The surface that this antibody Fv covered was a stretch of strands and adjoining loops on an arthropod collagen alpha-1(XI) chain-like protein, where small hydrophobic patches lay among charged and polar side chains.

Target sequence, possibly a single domain of the protein: MPYDAVYVYCNMSSGGETCVFPDIHSSQMPNIPWRKEGDKTDWYSNLRGGFKITYETVGPVQMNFLRLLSQNGYQNFTYTCINSAAWFNAKSNSYDMAVKFMGENSIQFSSEQGSPKVDVLVDGCKTRKSKSETVFEIRTNKLDSLPLTDFYPIDYGLPHQAFGFEVGPVCFK

Starting design: VH: EVKLLESGPGLVAPSESLSITCTISGFPAKYFRFSWIRQPPGKGLEWLGVIRASGIAFFNSLFKSRLSITRDNSKSQVFLEMDSLQTDDTAMYYCAKMIIGLGMEYWGQGTSVTVSS VL: EIVMTQSPKFMSTSIGDRVNITCKATQNVNNFVTWYQQKPGQSPQALIFLANLRDTGVPARFTGSGSGTDFTLTINNVKSEDLADYFCLQVNQYPYTFGSGTKLEIK

Modelled complex:
């Protein structure tokens, strides 16, 4: 069978998009009270117990084929939080704790002016409450920037803070 | 305001199937995961399974292949289907918004299902 | 499958008392335990996440403790509105499993 619903699927109700799921072992993490090494933040894959998000079930040739056949791509990312801001920091009224993302070809997505756009569909983490979620969407016509492979959390390391995540499928159409 | 509302058949004959709809309002349901939980009368809670935003589902192995959990994001609905019901499947059935590693955050009011001839 | 053994099954207490409810897991669940309160005729509501972090709006008289396999929910200064069933839930791995529950009655 050249295709399997677990690996690739089409969503004809959304205009014929094709989606690729991240590998199951790298697709999510529950809320963990992550530590800073030497009071420094780092990319998630460099944290103790962290890892890169991978897409090996499709392979690089098949992934590139999907990009070449498409004009646009998007991927959702959910940041789960315990007392941890993900984007807007309501206390400081700023984006000083906004998460960054790493895509393919070392392309980054951030809150900084001039960065490739990050859409925030739900920002529950902005108040740094006991538990919530922030849902991100990367939508772009620069398809070689997808899928997402890593992220850079900022607001962690204090007692009673935790974060986790879930990576959605990358979809091309 | 977050609301989850279960709607089910109430009474089901033995060996027949159960179908329950969870209707979600007050937040954009399509981005989140949902679980089904049941509670037999006077007894504890049993986790049945979960569905991700993407539609991928995980089931409690105690129910084997009797369960199906699906969703329709355009209607903000999540569905539970269970085959081959017996009297010990009589319970209150709940849907709930789930956060991985934290469990169920918001619960519906539940819907009662009785399996009886 | 991880079994959560909860005790006591039933407890009758007086207003102002201190109550301890315990859960023991058959294997290490780290700190991935959530405590629920279910008042008569209502759905469960979360009290404590990650073994010891109170949910928003939960009174400070509810505290959680423990890690690994042994967990405790403590209710200090019990009030009449605390009449409920209490459940632990392990969320370390699928399938998620609940404790058998503790019925708390207020005298």
């Amino acid at each position: 069978m050249p295709y399997d619903a677990v690996y690739v699927y089409c969503n004809m109700s959304s205009g014929g998009e094709t989606c690729v799921f991240p590998d199951i072992h790298s697709s999510q993490m529950p809320n963990i009270p992550w530590r800073k090494e030497g009071d420094k933040t780092d990319w998630y894959s460099n944290l103790r117990g962290g890892f890169k998000i991978t897409y090996e079930t499709v392979g690089p040739v098949q992934m590139n084929f999907l990009r070449l056949l498409s004009q646009n791509g998007y991927q959702n990312f959910t940041y789960t939080c315990i007392n941890s801001a993900a984007w807007f920091n309501a206390k400081s009224n700023s984006y000083d704790m906004a998460v960054k993302f790493m895509g393919e070809n070392s392309i980054q997505f951030s809150s900084e002016q001039g960065s490739p756009k990050v859409d925030v569909l739900v920002d529950g983490c902005k108040t740094r409450k006991s538990k919530s979620e922030t849902v991100f969407e990367i939508r772009t016509n620069k398809l070689d920037s997808l899928p997402l492979t890593d992220f850079y959390p900022i607001d962690y390391g204090l007692p009673h803070q935790a974060f986790g995540f879930e990576v959605g499928p990358v979809c091309f159409k | 305001e977050v609301k989850l509302l279960e709607s089910g058949p109430g009474l089901v004959a033995p060996s027949e199937s159960l179908s329950i709809t969870c209707t979600i309002s007050g937040f954009p349901a399509k981005y989140f995961r949902f679980s089904w939980i049941r509670q037999p009368p006077g007894k504890g809670l049993e986790w049945l399974g979960v569905i991700r935003a993407s539609g991928i589902a995980f089931f409690n192995s105690l129910f084997k292949s009797r369960l199906s959990i699906t969703r329709d994001n355009s209607k903000s609905q999540v569905f539970l289907e269970m085959d081959s019901l017996q009297t010990d499947d009589t319970a209150m059935y709940y849907c709930a918004k789930m956060i991985i590693g934290l469990g169920m955050e918001y619960w519906g009011q539940g819907t009662s299902v009785t399996v009886s001839s | 499958e991880i079994v959560m053994t909860q005790s006591p099954k039933f407890m009758s207490t007086s207003i102002g008392d201190r109550v301890n409810i315990t859960c023991k897991a058959t294997q290490n669940v780290n700190n991935f335990v959530t405590w629920y309160q279910q008042k008569p005729g209502q759905s469960p509501q979360a009290l404590i996440f990650l073994a010891n972090l109170r949910d928003t709006g939960v009174p400070a008289r509810f505290t959680g403790s423990g890690s690994g396999t042994d967990f405790t929910l403590t209710i200090n200064n019990v009030k009449s509105e605390d009449l409920a069933d209490y459940f632990c839930l392990q969320v370390n791995q699928y399938p998620y499993t609940f404790g058998s529950g503790t019925k708390l009655e207020i005298k």

All structures and binding effects described here came from computational prediction, and none was measured at the bench. HC and LC mark the binder's heavy and light chains, each numbered sequentially.

At the start, HC Tyr31 and Phe32 rested on the patch formed by target Leu121, Val122 and Val135. HC Arg33 and Arg52 paired with target Glu166, and HC Lys97 with target Glu133, while CDR-H3 and CDR-L2 gathered around target Ile82 and Lys131. Each mutant was made from the best design so far, called the parent.

The first edit, HC L102M, replaced a CDR-H3 leucine that lay against target Ile82 and Lys131. Predicted binding was weaker, and the parent was kept. Methionine reached the same two residues, but contacts elsewhere were lost, including a hydrogen bond from LC Asp55 to target Ser130. A flexible, unbranched chain may have supported the loop less well.

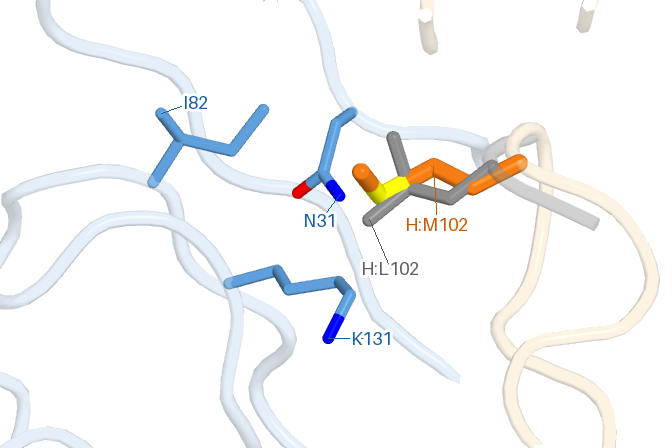
HC L102M is shown with the old side chain in gray, the new one in orange, and target Asn31, Ile82 and Lys131 in blue. Each close-up shows one of several predicted models, with close polar atoms joined by dashes; the text counts only contacts that most of the models share.

Next door, HC G101M put a long side chain on a glycine that only grazed target Pro30. This mutant was predicted to bind much more weakly. Methionine did settle against Pro30, but HC Arg33 lost its hydrogen bond to target Gln28, suggesting that the bulk could not fit without disturbing its surroundings.

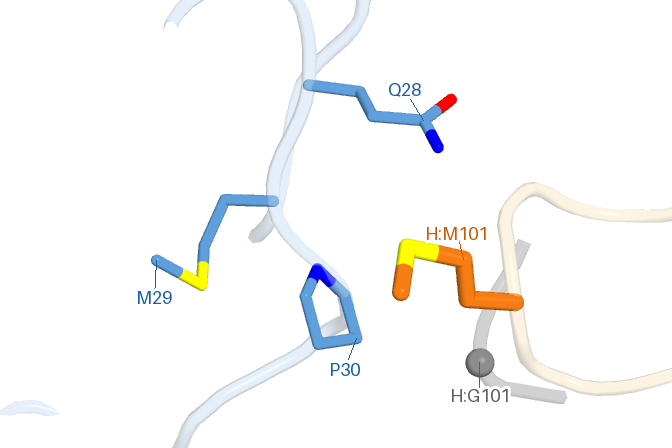
HC G101M is shown beside target Gln28, Met29 and Pro30.

HC G101S gave the same glycine, at the edge of target Pro30, a small polar side chain. Predicted binding was stronger, and this mutant became the parent. Serine touched Pro30 and hydrogen-bonded to both the backbone and the side chain of target Asn31. Those bonds, made with little added volume, probably outweighed the hydrogen bonds lost between CDR-L2 and target Ser130.

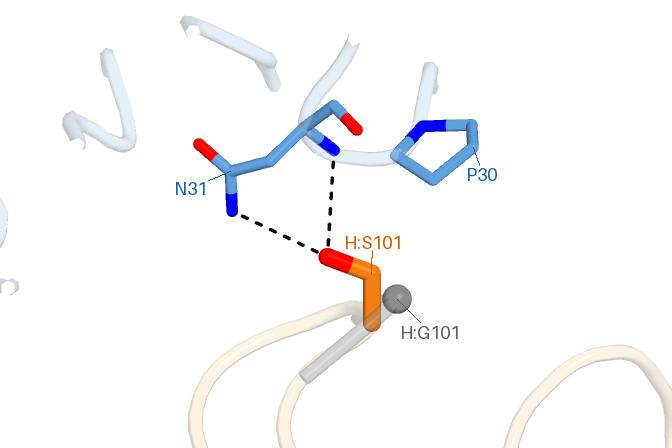
HC G101S is shown with target Pro30 and Asn31.

HC I100M and L102V changed both neighbors of the new serine. Ile100 had contacted target Gln28 and Thr80, and Leu102 target Ile82 and Lys131. Computed binding strengthened, so both edits were carried forward. Met100 retained target Gln28, reached Phe165 and made a backbone hydrogen bond to Asn31, while Val102 kept only target Lys131. Methionine's reach toward an aromatic ring was a plausible benefit, but neither edit was tested alone.

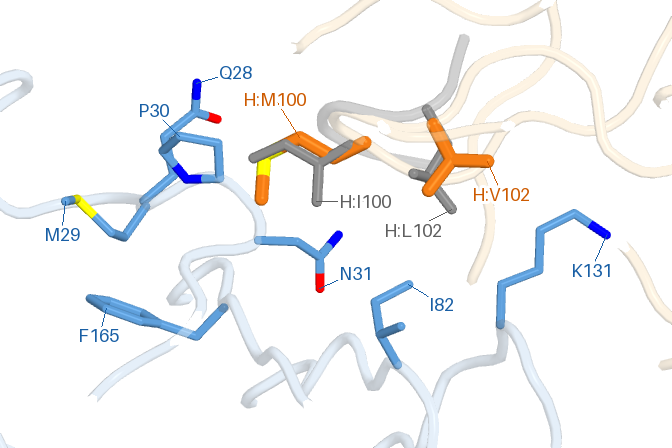
HC I100M and L102V are shown among target Gln28, Met29, Pro30, Asn31, Ile82, Lys131 and Phe165.

Another mutant combined HC F58W, at a CDR-H2 position with no lasting target contact, and HC V102M, where valine touched target Lys131. The prediction was weaker binding, and both edits were dropped. Trp58 found no steady partner and Met102 stayed on Lys131, but HC Arg52 lost its bonds to target Gln28 and Glu166. The result echoed the earlier methionine at 102, although the tryptophan could have contributed.

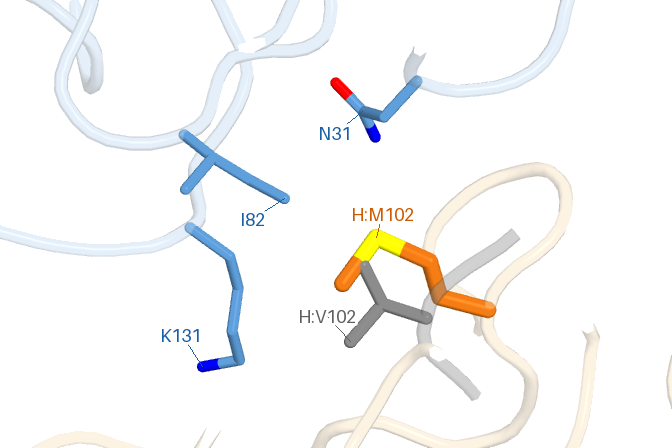
HC V102M is shown near target Asn31, Ile82 and Lys131.

HC R33N and V102D altered charge at two sites. Arg33, in CDR-H1, had a hydrogen bond to target Gln28 and a salt bridge to Glu166, while Val102 leaned on target Lys131. Predicted binding became far weaker, with no reliable placement of the binder. There were thus no new contacts to interpret, but removing a partner for Glu166 and putting a carboxylate at a hydrophobic position could each have been costly.

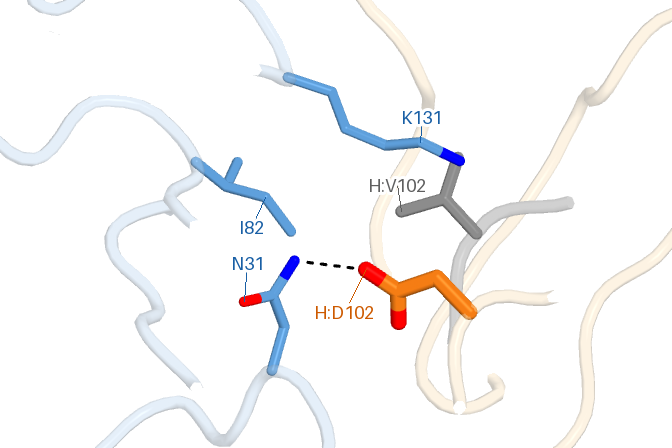
HC V102D is shown with target Asn31, Ile82 and Lys131.

HC V102I enlarged the valine beside target Lys131, and LC Y94N replaced a CDR-L3 tyrosine that had no steady target contact. Modelled binding was essentially unchanged, so the parent stayed. Ile102 still met Lys131, and Asn94 remained unengaged. A few other contacts disappeared without evident cost, and position 102 appeared to accept either beta-branched hydrophobic residue.

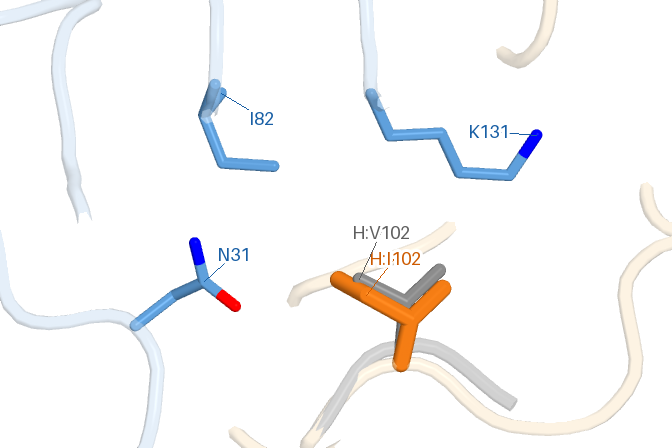
HC V102I is shown alongside target Asn31, Ile82 and Lys131.

HC R33K came paired with LC L53M. The arginine had bonded to target Gln28 and Glu166, and the CDR-L2 leucine lay against target His160 in this parent. Binding was predicted to be stronger, making this mutant the new parent. Lys33 preserved the Glu166 salt bridge without the Gln28 hydrogen bond, and Met53 contacted target Ile82. HC Met100 also gained target Pro30. Positive charge therefore seemed sufficient at 33, though the gain could not be assigned to either edit.

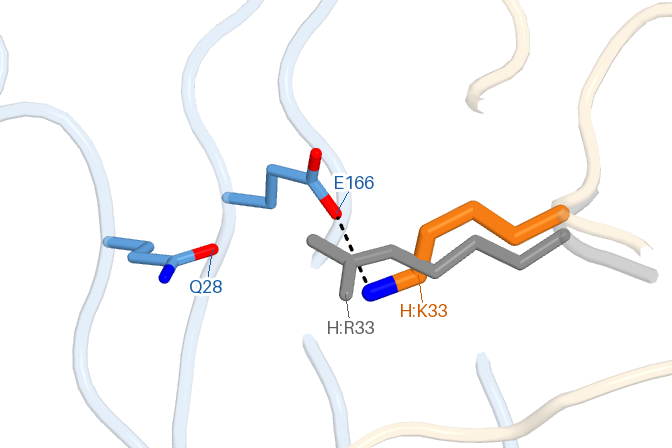
HC R33K is shown with target Gln28 and Glu166.

HC S54K and S101D exchanged two serines for charged residues. Ser54, in CDR-H2, had sat against target Phe21, and Ser101 had hydrogen-bonded to the backbone of target Asn31. Computed binding was much weaker, and no dependable complex emerged. Aspartate normally cannot donate a hydrogen bond as serine does, and lysine might have crowded Phe21, but both explanations remained conjecture.

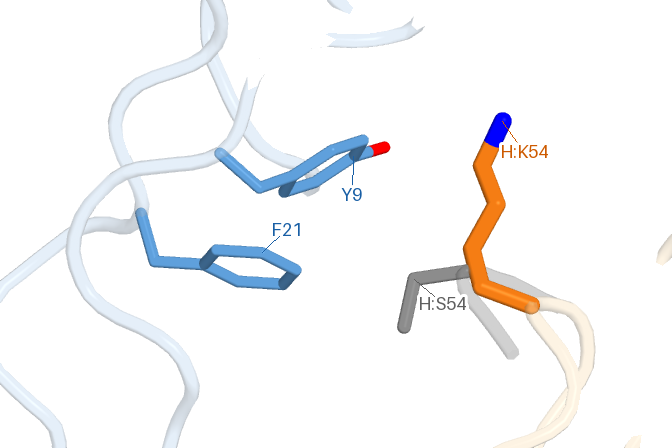
HC S54K is shown beside target Tyr9 and Phe21.

HC F32Y added a hydroxyl to the ring touching target Val122, Glu133 and Val135, while HC I99V shortened a CDR-H3 residue lying along target Lys131, Ser132 and Glu133. Together they greatly weakened predicted binding. Tyr32 kept only Glu133, and Val99 merely brushed target Asn31 and Glu133. Both edits were chemically conservative, yet each seemed to loosen a close fit against the target's strands.

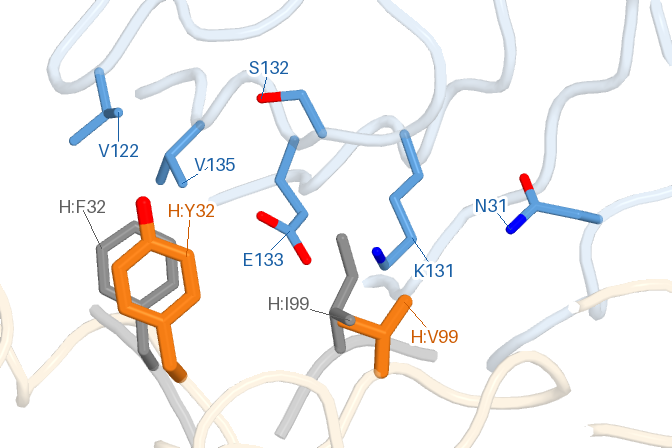
HC F32Y and I99V are shown among target Asn31, Val122, Lys131, Ser132, Glu133 and Val135.

LC F49L edited a framework phenylalanine that covered target Ile82 and Lys131. Far weaker binding was predicted. Leucine held only Lys131, the binder shifted on the target, and HC Ser54 came away from target Phe21. Although outside the CDRs, the broad ring apparently helped set the orientation of the whole Fv.

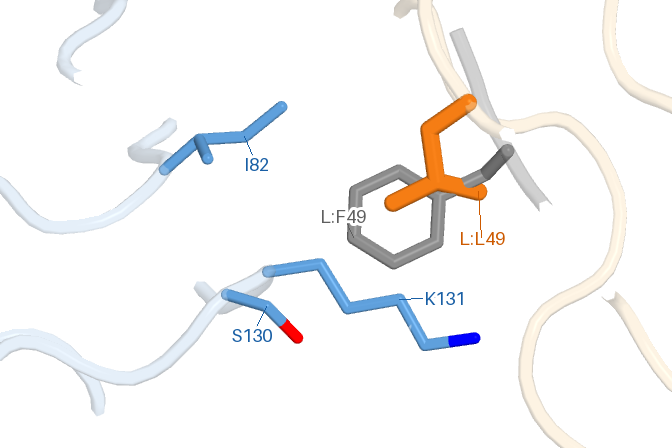
LC F49L is shown with target Ile82, Ser130 and Lys131.

HC I99V was then made alone, trimming the isoleucine that spanned target Lys131, Ser132 and Glu133. Modelled binding was much weaker than the parent's. Valine retained only Glu133, and HC Ser101 traded its packing against target Asn31 for Pro30. The loss of one carbon was enough, probably because the loop needed isoleucine's reach. This left the separate effect of F32Y unresolved.

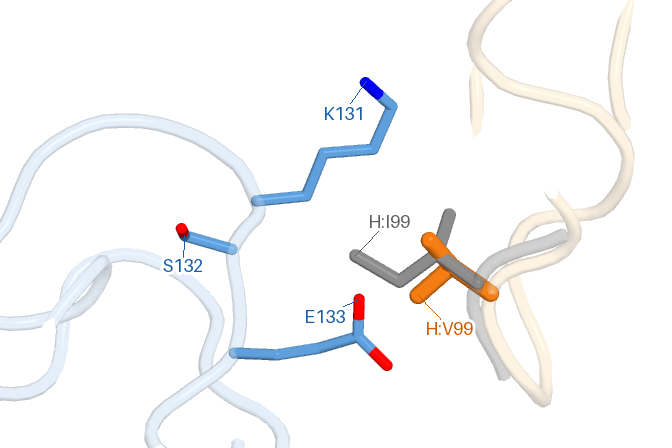
HC I99V is shown against target Lys131, Ser132 and Glu133.

HC Y31F removed the hydroxyl from a tyrosine on target Leu121, Val122 and Val135, and HC S101G removed the side chain bonded to target Asn31. Predicted binding weakened sharply. Phe31 kept the tyrosine's partners, but Gly101 lost Asn31 and only skimmed target Pro30. The binder moved, and HC Ile99 left target Lys131 and Ser132. Given the earlier result for G101S alone, losing serine was the likelier cause.

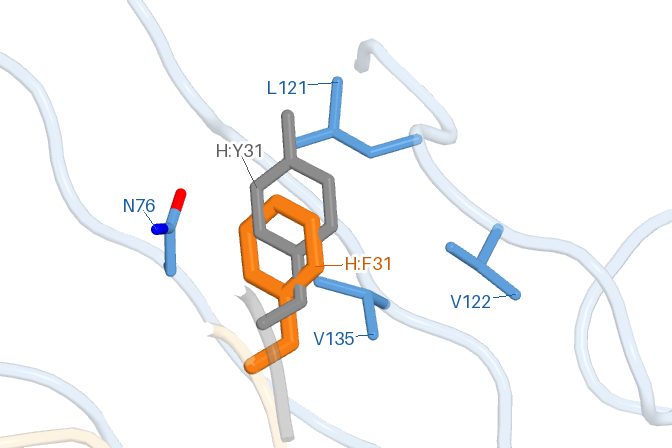
HC Y31F is shown with target Asn76, Leu121, Val122 and Val135.

HC F32Y was also combined with LC D55Y. Phe32 had contacted target Val122, Glu133 and Val135, and Asp55, in CDR-L2, had formed a salt bridge with target Lys131. The mutant's computed binding was far weaker, and its position on the target was uncertain. Tyrosine could not replace the charge pairing, a likely penalty that could not be separated from the change at 32.

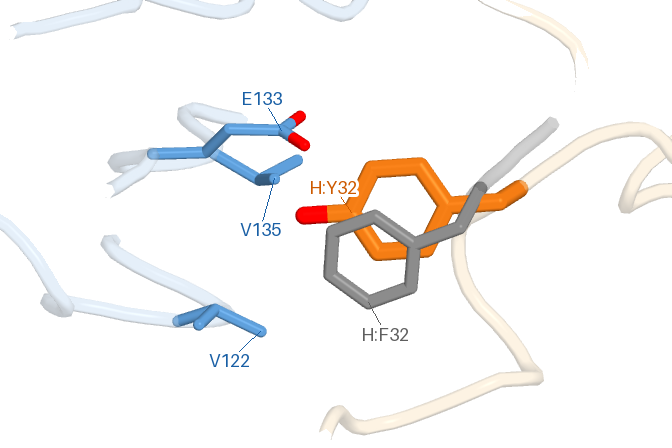
HC F32Y is shown near target Val122, Glu133 and Val135.

LC F49G took away the entire framework side chain that lay over target Ile82 and Lys131. Binding was predicted to be much weaker. No trustworthy arrangement of the complex was available to explain this, but the result agreed with F49L in suggesting that the ring was an important support.

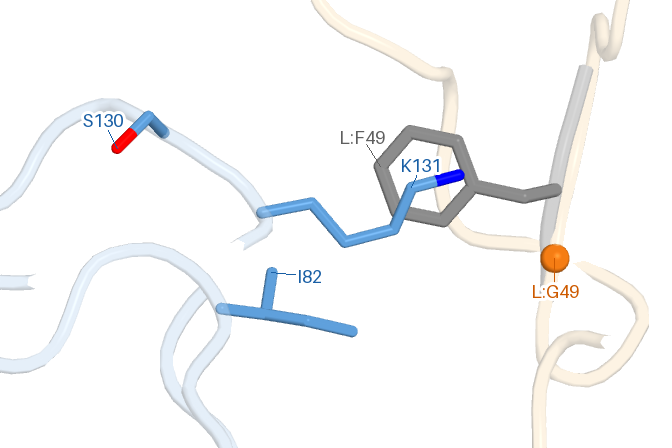
LC F49G is shown beside target Ile82, Ser130 and Lys131.

LC T56L replaced a CDR-L2 threonine that scarcely reached target Ser130. Predicted binding stayed about level, and the parent was retained. Leucine made the same glancing contact, so its hydrophobic surface probably had little to bury against.

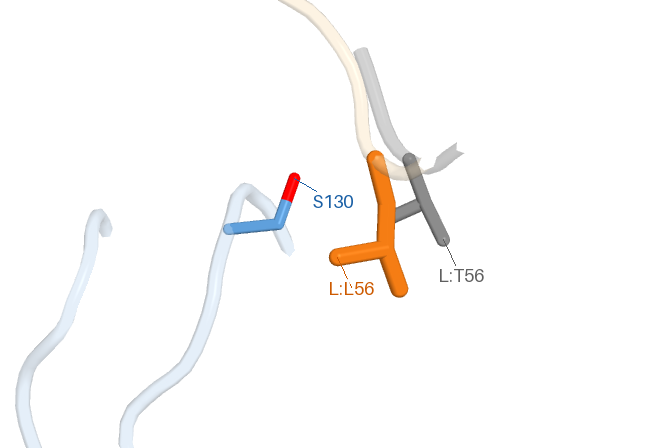
LC T56L is shown with target Ser130.

The best design overall carried HC R33K, I100M, G101S and L102V together with LC L53M. Its predicted binding was far stronger than that of the starting design, and its interface was modelled with confidence.

Final design: VH: EVKLLESGPGLVAPSESLSITCTISGFPAKYFKFSWIRQPPGKGLEWLGVIRASGIAFFNSLFKSRLSITRDNSKSQVFLEMDSLQTDDTAMYYCAKMIMSVGMEYWGQGTSVTVSS VL: EIVMTQSPKFMSTSIGDRVNITCKATQNVNNFVTWYQQKPGQSPQALIFLANMRDTGVPARFTGSGSGTDFTLTINNVKSEDLADYFCLQVNQYPYTFGSGTKLEIK

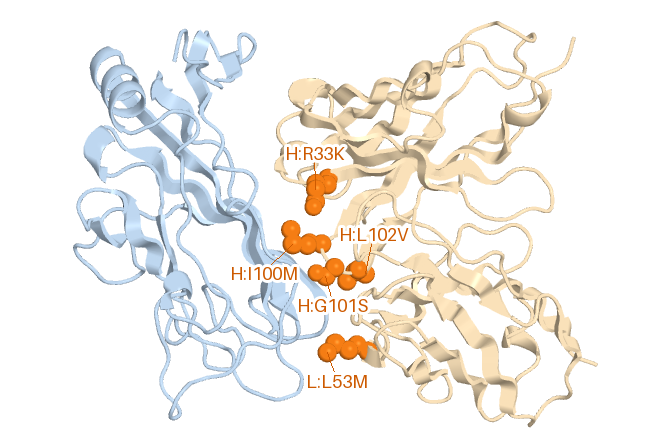
The whole final complex is shown with the target in pale blue, the binder in pale orange, and the side chains that differ from the start as orange spheres.

For this target, the predictions favored a closely fitted CDR-H3. That meant isoleucine at HC 99 along target Lys131 to Glu133, and a small hydrogen-bonding serine at HC 101 facing target Asn31, both supported by single edits. Paired edits supported methionine at HC 100 reaching target Phe165, a branched hydrophobic residue at HC 102, and methionine at LC 53 on target Ile82.

Around that loop, the favored design kept an aromatic ring at LC 49 over target Ile82 and Lys131, and aromatic residues at HC 31 and 32 on the Val122 and Val135 patch of the target. It also matched charges, with HC Lys33 and Arg52 facing target Glu166, HC Lys97 facing target Glu133, and LC Asp55 facing target Lys131. The predictions argued against shrinking HC 99 or LC 49, against glycine or methionine at HC 101, and against methionine at HC 102. Less certainly, since those edits came in pairs, they disfavored aspartate at HC 101 or 102 and removal of the charge at HC 33 or LC 55.